A phenylalanine on a beta strand is the landmark of this site on small nuclear ribonucleoprotein G from Tremellales. Nearby lie a histidine, a glutamate and a small glycine-alanine-glycine turn between strands. Our binder is an antibody Fv, numbered sequentially along each chain. No experiment stands behind what follows: structures and outcomes alike are predictions.

The target: MSRVAQPELKKFMDRRLFLHLQGGRNVSGVLRGFDMFLNLVVDNAYEELGAGIRKPCGMVVIRGNSVSSMELLDSMRV

The starting antibody: VH: EVQLVESGGGLVQPGGSLRLSCAASGFTGEYASMHWVRQAPGKGLEWVASINLDDGYTYYADSVKGRFTISADTSKNTAYLQMNSLRAEDTAVYYCARFVVYSNGRNTFYWGQGTLVTVSS VL: DIQMTQSPSSLSASVGDRVTITCRASQSIFNYLAWYQQKPGKAPKLLIYSASSLQSGVPSRFSGSRSGTDFTLTISSLQPEDFATYYCQQHYSSSLTFGQGTKVEIK

In silico complex, binder last:
């Protein structure tokens, strides 16, 4: 799932996502909104550092151009 | 220059105890965790225990729960593995490994050279 | 715990051959998968991090790929120095787990 169109993002509303960002950073959180440029509002967010290390970020806005890909976190509902 | 050095291995009888140390130097990452991984003679790598240096939480393989304790002293940049009630199947080379996350988002593992623990009558 | 199923357990190949080694995770681990090379008497050496990123100083004949929970290490043209055992390792969770290892023997 390396590319996501706006209709696909509607399916992900209120679902917990794992976001692969530019520069190798990863963020998880619940999708609460998006715009036509695919900027995302993500709540209950964590910076995913690996080896079980997660740093809470609260609610964040993620620029669409910083997202490389996204995946559902099947085990999480918020 | 980064370095991990294990020590404390040796020969011990079944039921005995050993304490392994892993001294870290030269690390500059934002976040880290320390891990013990063992390798029995002729066998594969087996994770043993982990400690998250950010929050101090510890995690153990089922095979060592209740017998082994991982800890860290951040002031000395050293992690420890206290091994109690040792069994013959604990015989292995014990590696420490450090997971490091840098400010640019890169993450990696560093490994020590290992220390041998032999549990034999 | 997250189980890593690695295959094959061993293989023999000639210099110049293309070699592939696979790992399957029992659940999603995203790209938190590393590949290691280990020679007898030595600590594991990191080859690939984040499923597909080549570690600095590692020859470009090594590559990694991901398809869902399936991960592949490829050696495009096997060299004599590539005789070793290879391991995959997940680090999505705090309880790291390794594949069983693949011993590569050069004919």
């Amino acid at each position: 799932m390396s590319r996501v169109a706006q209709p696909e993002l509607k399916k992900f509303m209120d679902r917990r996502l794992f976001l692969h960002l530019q520069g190798g950073r990863n963020v998880s959180g619940v999708l609460r909104g998006f715009d036509m440029f695919l900027n995302l509002v993500v709540d209950n967010a964590y910076e995913e550092l690996g080896a079980g290390i997660r740093k809470p970020c609260g609610m964040v806005v993620i620029r669409g151009n910083s997202v490389s890909s996204m995946e559902l976190l099947d085990s999480m509902r918020v | 220059e980064v370095q991990l050095v294990e020590s404390g291995g040796g020969l011990v009888q079944p039921g005995g105890s050993l304490r392994l140390s892993c001294a870290a130097s030269g690390f500059t990452g934002e976040y880290a965790s320390m891990h013990w991984v063992r390798q029995a003679p002729g066998k594969g790598l087996e994770w043993v225990a982990s400690i998250n240096l950010d929050d101090g939480y510890t995690y153990y393989a089922d095979s060592v729960k209740g017998r082994f304790t991982i800890s860290a002293d951040t002031s000395k940049n050293t992690a420890y593995l206290q091994m109690n009630s040792l069994r013959a199947e604990d015989t292995a080379v014990y590696y420490c490994a450090r997971f490091v996350v840098y400010s640019n988002g890169r993450n990696t593992f560093y490994w020590g050279q290992g220390t041998l623990v032999t549990v034999s009558s | 715990d997250i189980q890593m199923t690695q295959s094959p357990s061993s293989l023999s190949a000639s210099v110049g051959d293309r070699v592939t080694i696979t790992c399957r995770a029992s659940q999603s681990i995203f790209n938190y998968l590393a590949w290691y090379q280990q020679k007898p008497g030595k600590a594991p050496k990191l080859l690939i991090y984040s499923a597909s990123s080549l570690q600095s100083g590692v020859p470009s004949r090594f590559s990694g790929s991901r398809s869902g929970t399936d991960f592949t290490l490829t050696i495009s043209s096997l060299q004599p120095e590539d005789f070793a055992t290879y391991y995959c390792q997940q680090h999505y969770s705090s309880s790291l787990t390794f594949g069983q290892g693949t011993k590569v023997e050069i004919k």

At the outset, light Phe30 and Tyr32 rest against that landmark, target Phe18, while light framework Arg66 forms a salt bridge with target Glu71. CDR-H3 and CDR-L3 meet the target's turn, Gly50 to Gly52. Each design is built on the best so far, the incumbent, and compared with it.

Do light histidine 91 to asparagine and serine 94 to phenylalanine, both in CDR-L3, bring stronger binding? No; predicted binding about matches the incumbent's. Light Asn91 keeps the main-chain hydrogen bond to target Ala51, which needs no particular side chain. Light Phe94 trades serine's bond to the Ala51 backbone for contact with target Ala51, Gly52 and Ile53, perhaps an even exchange.

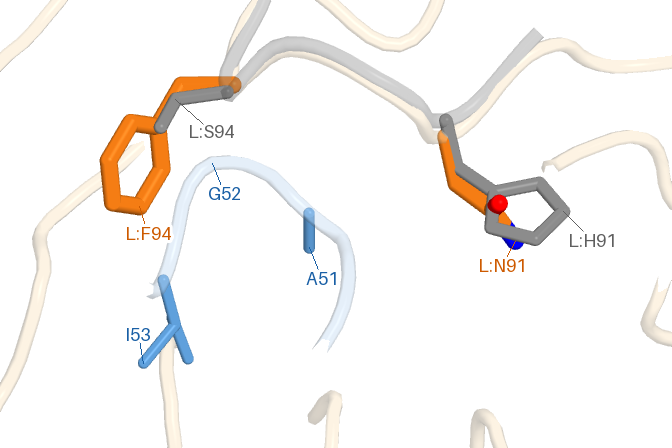
Light serine 94 to phenylalanine and histidine 91 to asparagine by target Ala51, Gly52 and Ile53, with old side chains gray, new ones orange and the target blue. Throughout, dashed lines are the polar contacts of just the one model drawn; the text goes by what most predictions agree on, which may be fewer bonds.

What's the verdict on heavy histidine 35 to valine, heavy glycine 105 to asparagine and light serine 93 to methionine? Neutral, with expected binding essentially unchanged. All three begin at the fringe. Heavy Val35 loses a faint touch on target Ala51, heavy Asn105 only brushes the target, and light Met93 grazes the turn as serine did.

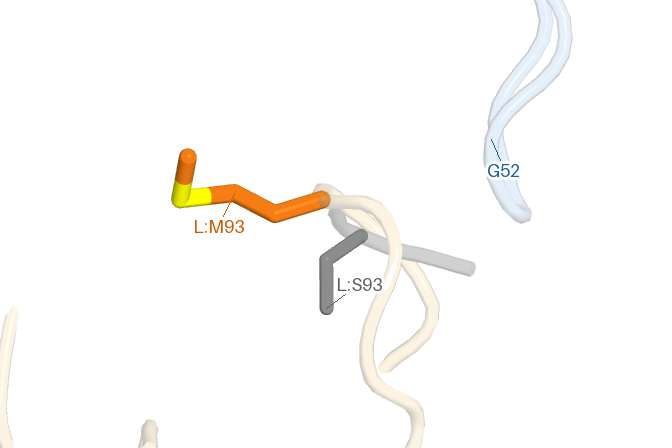
Light serine 93 to methionine beside target Gly52.

How do heavy tyrosine 31 to tryptophan and valine 101 to isoleucine, with light serine 28 to glutamate and phenylalanine 30 to aspartate, rate for affinity? Negative, by prediction, and the complex cannot be placed reliably. Both heavy positions had touched target Leu49, and light Phe30 had covered target Phe18, Glu71 and Leu73. New acids near Glu71 could be repelled, though no single substitution can be blamed.

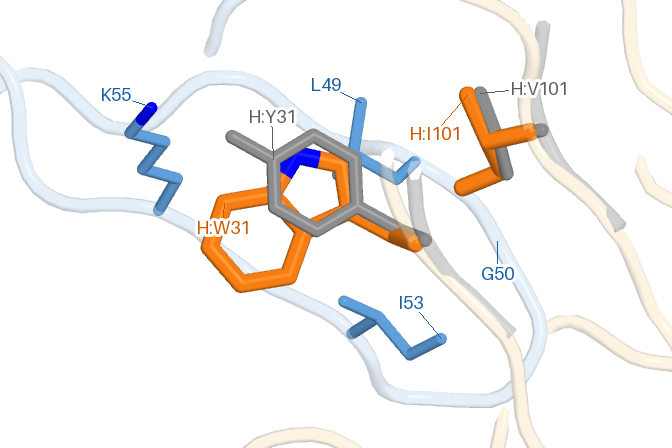
Heavy tyrosine 31 to tryptophan and valine 101 to isoleucine, overlaid on the earlier pose by target Leu49 and Lys55.

Does binding rise after heavy serine 103 to tryptophan and light phenylalanine 30 to isoleucine? Yes, it is predicted to rise, and this design becomes the incumbent. Light Ile30, still hydrophobic, retains target Phe18, Glu71 and Leu73. Heavy Trp103 loses a backbone hydrogen bond to target Arg25 and merely skims it. These contacts do not explain the gain.

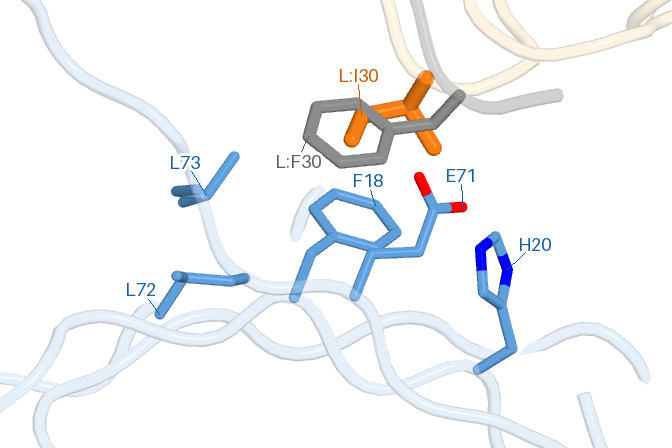
Light phenylalanine 30 to isoleucine among target Phe18, Glu71 and Leu73.

Do heavy tyrosine 31 to leucine and light tyrosine 92 to isoleucine strengthen binding? No, modelled binding weakens, and the pose shifts. Heavy Leu31 exchanges target Leu49 for Ile53, while light Ile92 leaves its backbone bond with target Gly52 to lean on Phe18. Heavy Ser33 and His35 gain contacts at the turn, but heavy Phe99 loses target Leu49 and light Ile30 loses target Phe18 and Glu71, apparently a poor trade.

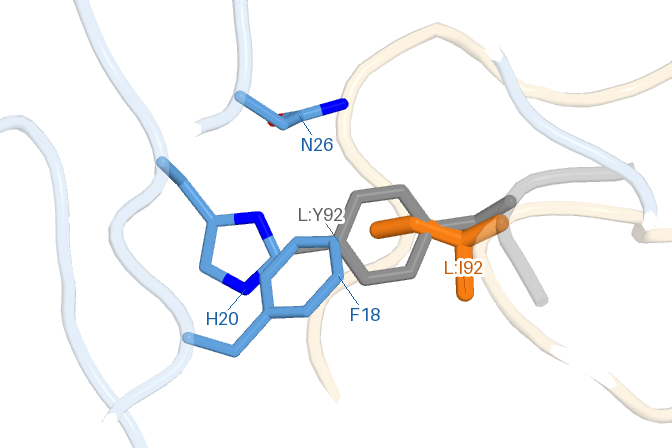
Light tyrosine 92 to isoleucine near target Phe18, His20 and Asn26, with the old binder overlaid on the new pose.

What should we make of heavy tyrosine 31 to methionine with light tyrosine 32 to lysine and tyrosine 92 to leucine? Very unfavourable: predicted binding is far weaker, with no dependable pose. Light Tyr32 had lain against target Phe18 and Gly50 and hydrogen-bonded to Asn26 and the Glu48 backbone. Lysine offers no flat face there, a plausible cost, but three rings vanish together.

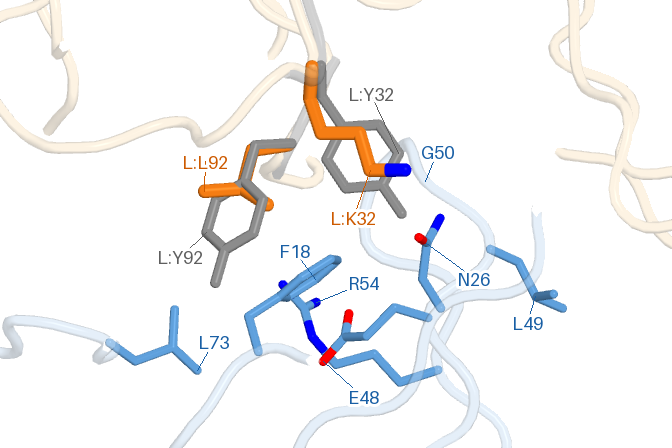
Light tyrosine 32 to lysine and tyrosine 92 to leucine, overlaid on the earlier pose near target Phe18, Glu48 and Arg54.

Are heavy serine 33 to asparagine and light tyrosine 32 to phenylalanine, histidine 91 to aspartate and tyrosine 92 to asparagine positive, negative or null for affinity? Negative, most likely. Heavy Asn33 gains a bond to the target's Ala51 backbone, and light Asp91 keeps its own. Light Phe32 sheds the hydroxyl's hydrogen bonds, light Asn92 moves its backbone bond from target Gly52 to Arg54, and light Ile30 loses target Glu71. The loss cannot be pinned on one substitution.

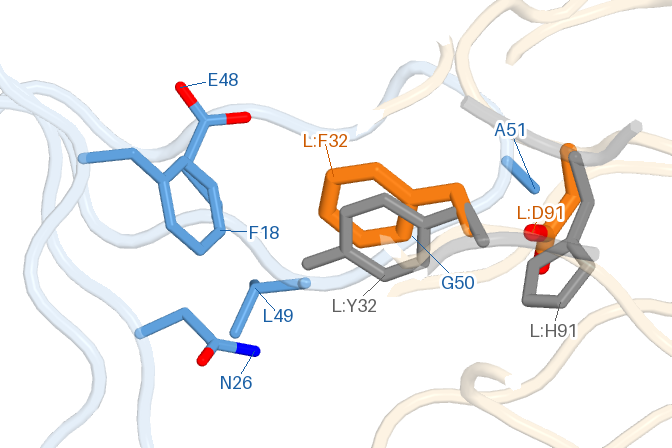
Light tyrosine 32 to phenylalanine and histidine 91 to aspartate by target Phe18, Asn26 and Ala51.

Does binding rise after light asparagine 31 to aspartate, in CDR-L1? No, the prediction stays flat. A glancing contact with target His20 becomes a hydrogen bond, which may only repay the cost of taking water away from a carboxylate.

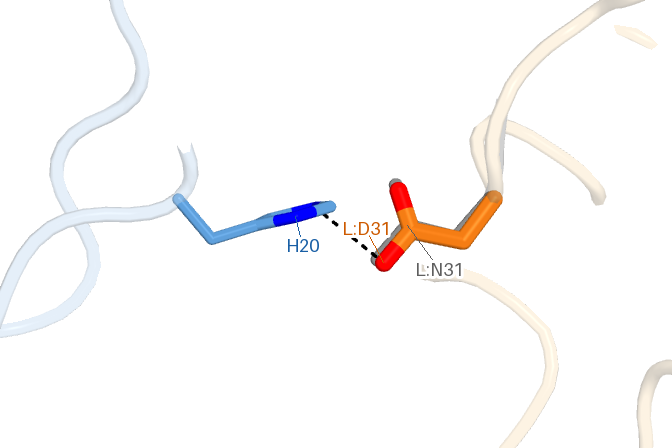
Light asparagine 31 to aspartate beside target His20.

Do heavy asparagine 104 to proline, light asparagine 31 to glycine and light tyrosine 32 to phenylalanine bring tighter binding? No; computed binding is about level. Heavy Pro104 settles against target Arg25 and Glu47, and light Gly31 lets go of target His20. Light Phe32 keeps target Phe18 and Gly50 and rests on Glu48 without hydrogen bonds. The hydroxyl seems dispensable, unless proline compensates.

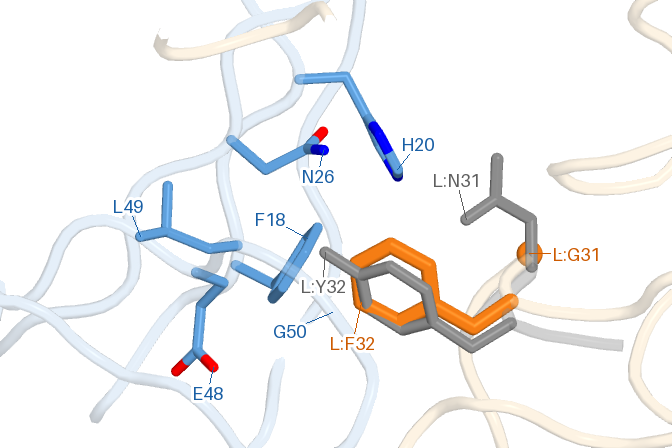
Light tyrosine 32 to phenylalanine and asparagine 31 to glycine near target Phe18, His20 and Glu48.

What's the verdict on light serine 93 to glycine? Unfavourable, with weaker predicted binding. Serine only grazed the turn; glycine takes over the backbone bond to target Gly52 from light Tyr92. Although heavy Ser33 and light His91 gain contacts, glycine may make CDR-L3 more flexible and costlier to hold in place.

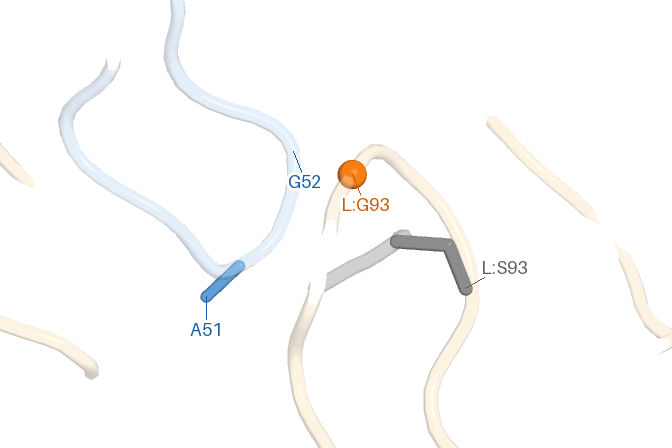
Light serine 93 to glycine by target Ala51 and Gly52.

How would you rate heavy serine 33 to glutamine, heavy phenylalanine 99 to tryptophan and light isoleucine 30 to tyrosine? Strongly negative in the prediction, with no trustworthy arrangement of the complex. Heavy Phe99 had spanned target Leu49 to Ile53, heavy Ser33 sat at the turn's edge, and light Ile30 covered target Phe18 and Leu73. Every replacement is larger, so crowding is a reasonable guess.

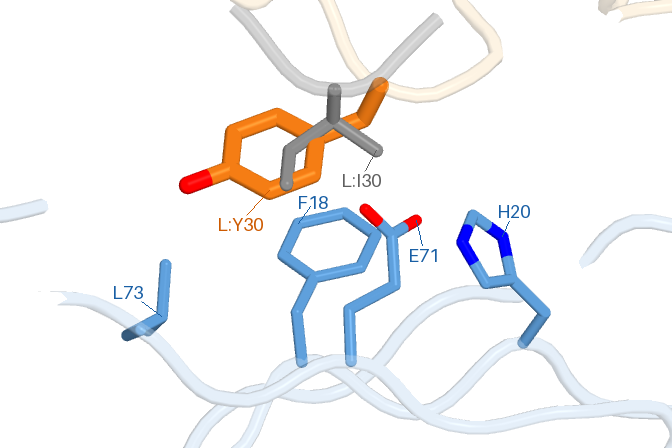
Light isoleucine 30 to tyrosine among target Phe18, His20, Glu71 and Leu73.

Does binding rise after light histidine 91 to aspartate alone? Yes, predicted binding rises, giving a new incumbent. The main-chain bond to target Ala51 persists, light Leu96 now meets Ala51, and light Tyr92 switches its backbone bond from target Gly52 to Arg54. The loop may simply seat better. Notice that this substitution earlier belonged to a losing combination, which concealed its value.

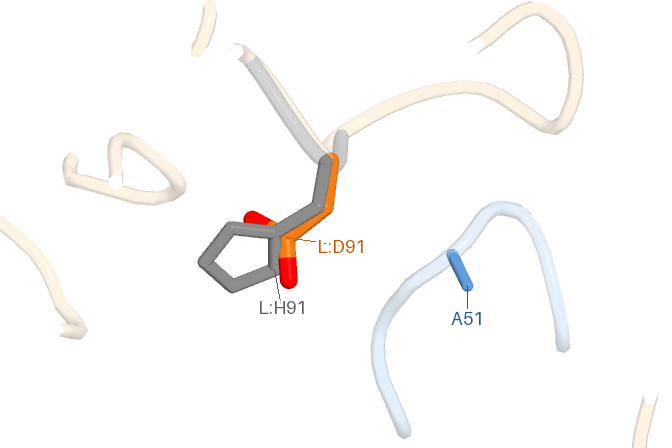
Light histidine 91 to aspartate beside target Ala51.

Do light serine 28 to threonine, isoleucine 30 to phenylalanine and tyrosine 32 to phenylalanine bring stronger binding? Yes, the model predicts so, and all three are carried forward. Light Thr28 just reaches target Glu71, and the restored Phe30 covers the same residues as isoleucine. Light Phe32 swaps hydrogen bonds for close contact with target Glu48, light Asn31 closes on target His20, and heavy Tyr31 leaves target Leu49. Two nonpolar rings around target Phe18 may suit it, though the credit is shared.

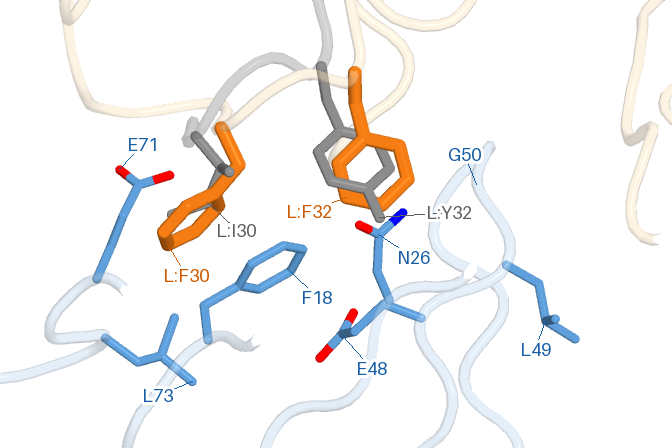
Light tyrosine 32 to phenylalanine and isoleucine 30 to phenylalanine around target Phe18, Glu48 and Leu73.

Where do heavy valine 101 to threonine and light aspartate 91 to phenylalanine leave us? At neutral, with expected binding unchanged. Heavy Thr101, shaped like valine, still touches target Leu49. Light Phe91 loses aspartate's side-chain bond to the target's Ala51 backbone, but keeps the main-chain bond and adds contact with Gly50. A negative charge therefore seems unnecessary here.

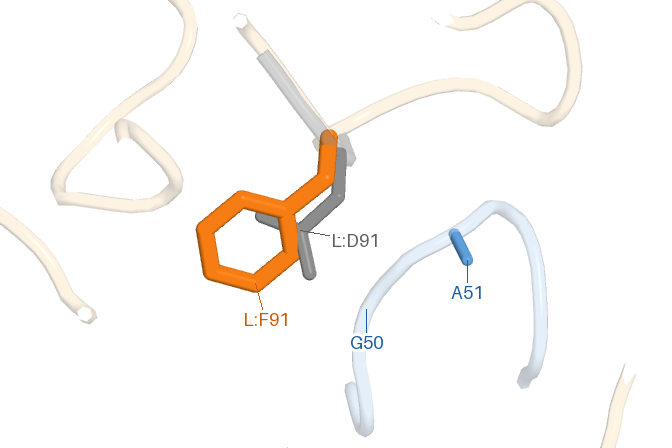
Light aspartate 91 to phenylalanine by target Gly50 and Ala51.

Is light phenylalanine 30 to lysine positive, negative or null for affinity? Sharply negative, most likely, and no credible pose remains. Target Glu71 might seem to invite a positive charge, but the ring also covered target Phe18 and Leu73. This lone substitution suggests that hydrophobic cover matters more than a possible salt bridge.

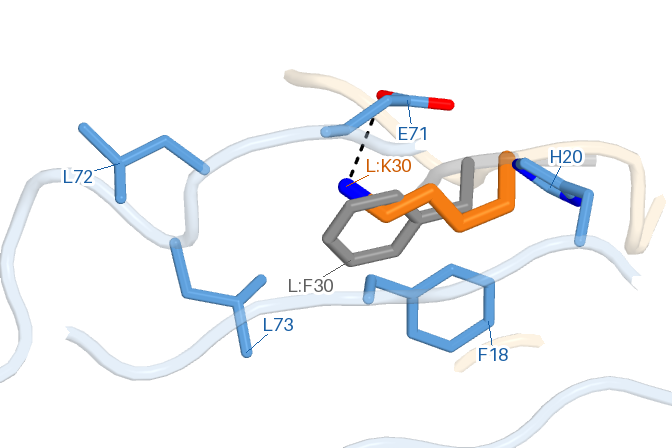
Light phenylalanine 30 to lysine among target Phe18, Glu71 and Leu73.

Does binding rise after heavy asparagine 52 to tyrosine, light phenylalanine 32 to tyrosine and light serine 93 to aspartate? No, predicted binding falls steeply, and the pose becomes uncertain. Light Tyr32 was accommodated before, so suspicion leans toward the others: added bulk where heavy Asn52 brushed target Ile53, or charge where light Ser93 skirted the turn. Neither is tested alone.

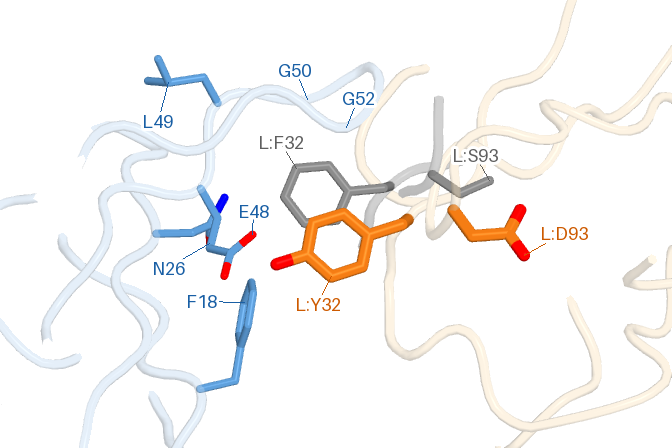
Light phenylalanine 32 to tyrosine and serine 93 to aspartate, overlaid on the earlier pose near target Phe18, Glu48 and Gly52.

Do light tyrosine 92 to tryptophan, serine 94 to aspartate and leucine 96 to arginine strengthen binding? No, computed binding weakens greatly. Light Trp92 gives up the backbone bond to target Arg54 and lies against Phe18, Glu48 and Leu73. Light Asp94 hardly reaches target Gly52, and light Arg96 replaces leucine against target Ala51. Charges beside this small, uncharged turn may outweigh the added contact.

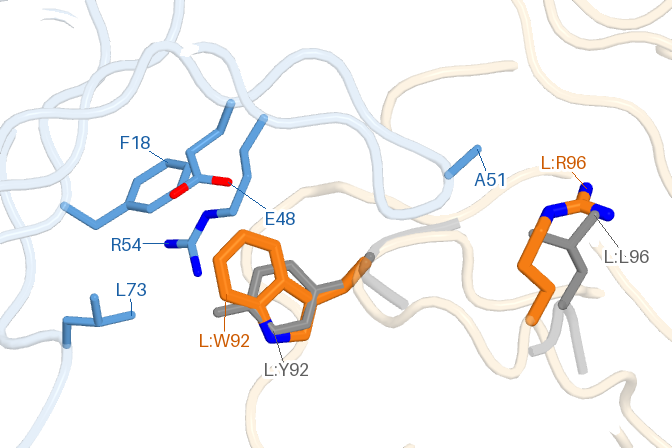
Light tyrosine 92 to tryptophan and leucine 96 to arginine near target Phe18, Ala51 and Arg54.

What's the verdict on heavy aspartate 54 to tyrosine and asparagine 104 to lysine, with light leucine 33 to phenylalanine and serine 94 to glutamine? Favourable: predicted binding improves, and all four stay. Heavy Tyr54 newly reaches from CDR-H2 to target Ile53, which heavy Phe99 releases. Light Gln94 turns a faint touch into close contact with target Gly52 and a hydrogen bond to its backbone. Heavy Lys104 and light Phe33 make no lasting target contact, so the other two are the likelier, though unproven, contributors.

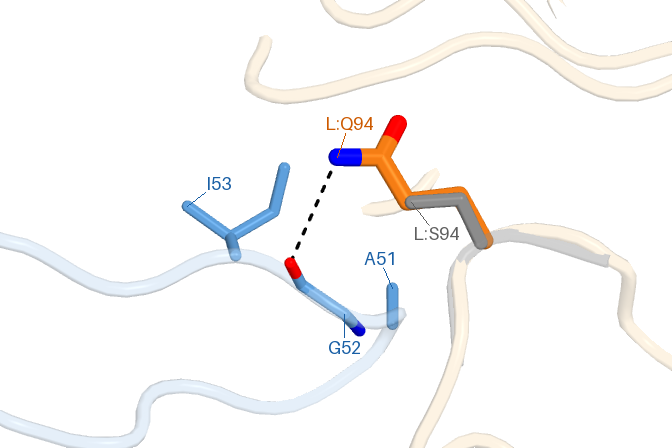
Light serine 94 to glutamine by target Ala51, Gly52 and Ile53.

That design is the best overall, with a confidently modelled interface and predicted binding far stronger than at the start. It carries heavy Tyr54, Trp103 and Lys104, and light Thr28, Phe32, Phe33, Asp91 and Gln94, with light position 30 back at phenylalanine.

Its sequence: VH: EVQLVESGGGLVQPGGSLRLSCAASGFTGEYASMHWVRQAPGKGLEWVASINLYDGYTYYADSVKGRFTISADTSKNTAYLQMNSLRAEDTAVYYCARFVVYWKGRNTFYWGQGTLVTVSS VL: DIQMTQSPSSLSASVGDRVTITCRASQTIFNFFAWYQQKPGKAPKLLIYSASSLQSGVPSRFSGSRSGTDFTLTISSLQPEDFATYYCQQDYSQSLTFGQGTKVEIK

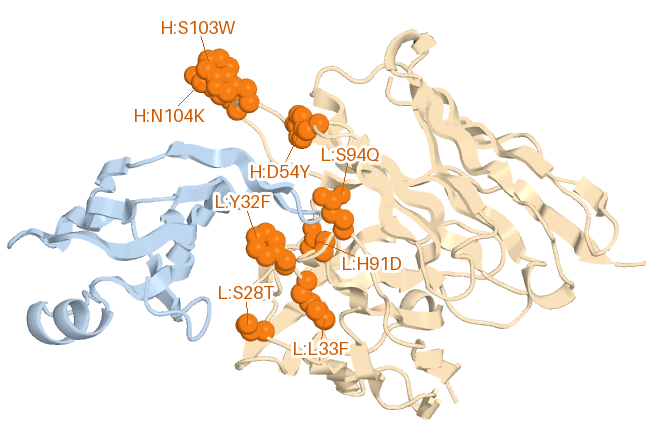
The final complex, with the target pale blue, the binder pale orange and side chains that differ from the start as orange spheres.

So what does this target want? Around its Phe18 and Leu73, the predictions favor hydrophobic cover: phenylalanine or isoleucine at light 30 and an aromatic ring at light 32, whose hydroxyl appears optional. Target Glu71 keeps light Arg66 as its charged partner.

At the turn, they favor backbone hydrogen bonds from CDR-L3. Light 91 does well with aspartate but seems to admit phenylalanine, and the best design has neutral, polar glutamine at light 94. Light Tyr92, bonded to target Arg54, is worth keeping, since every design replacing it fares worse, albeit with other substitutions present. In the heavy chain, the favored arrangement sets Phe99 and Val101 against target Leu49, Phe109 against Ala51 and Tyr54 against Ile53, with Asn107 bonding to the Leu49 backbone.

The predictions argue most directly against lysine at light 30 and glycine at light 93. More tentatively, they discourage charge at light 32, 93, 94 and 96, an acid at light 30, and extra bulk at heavy 52 and 99.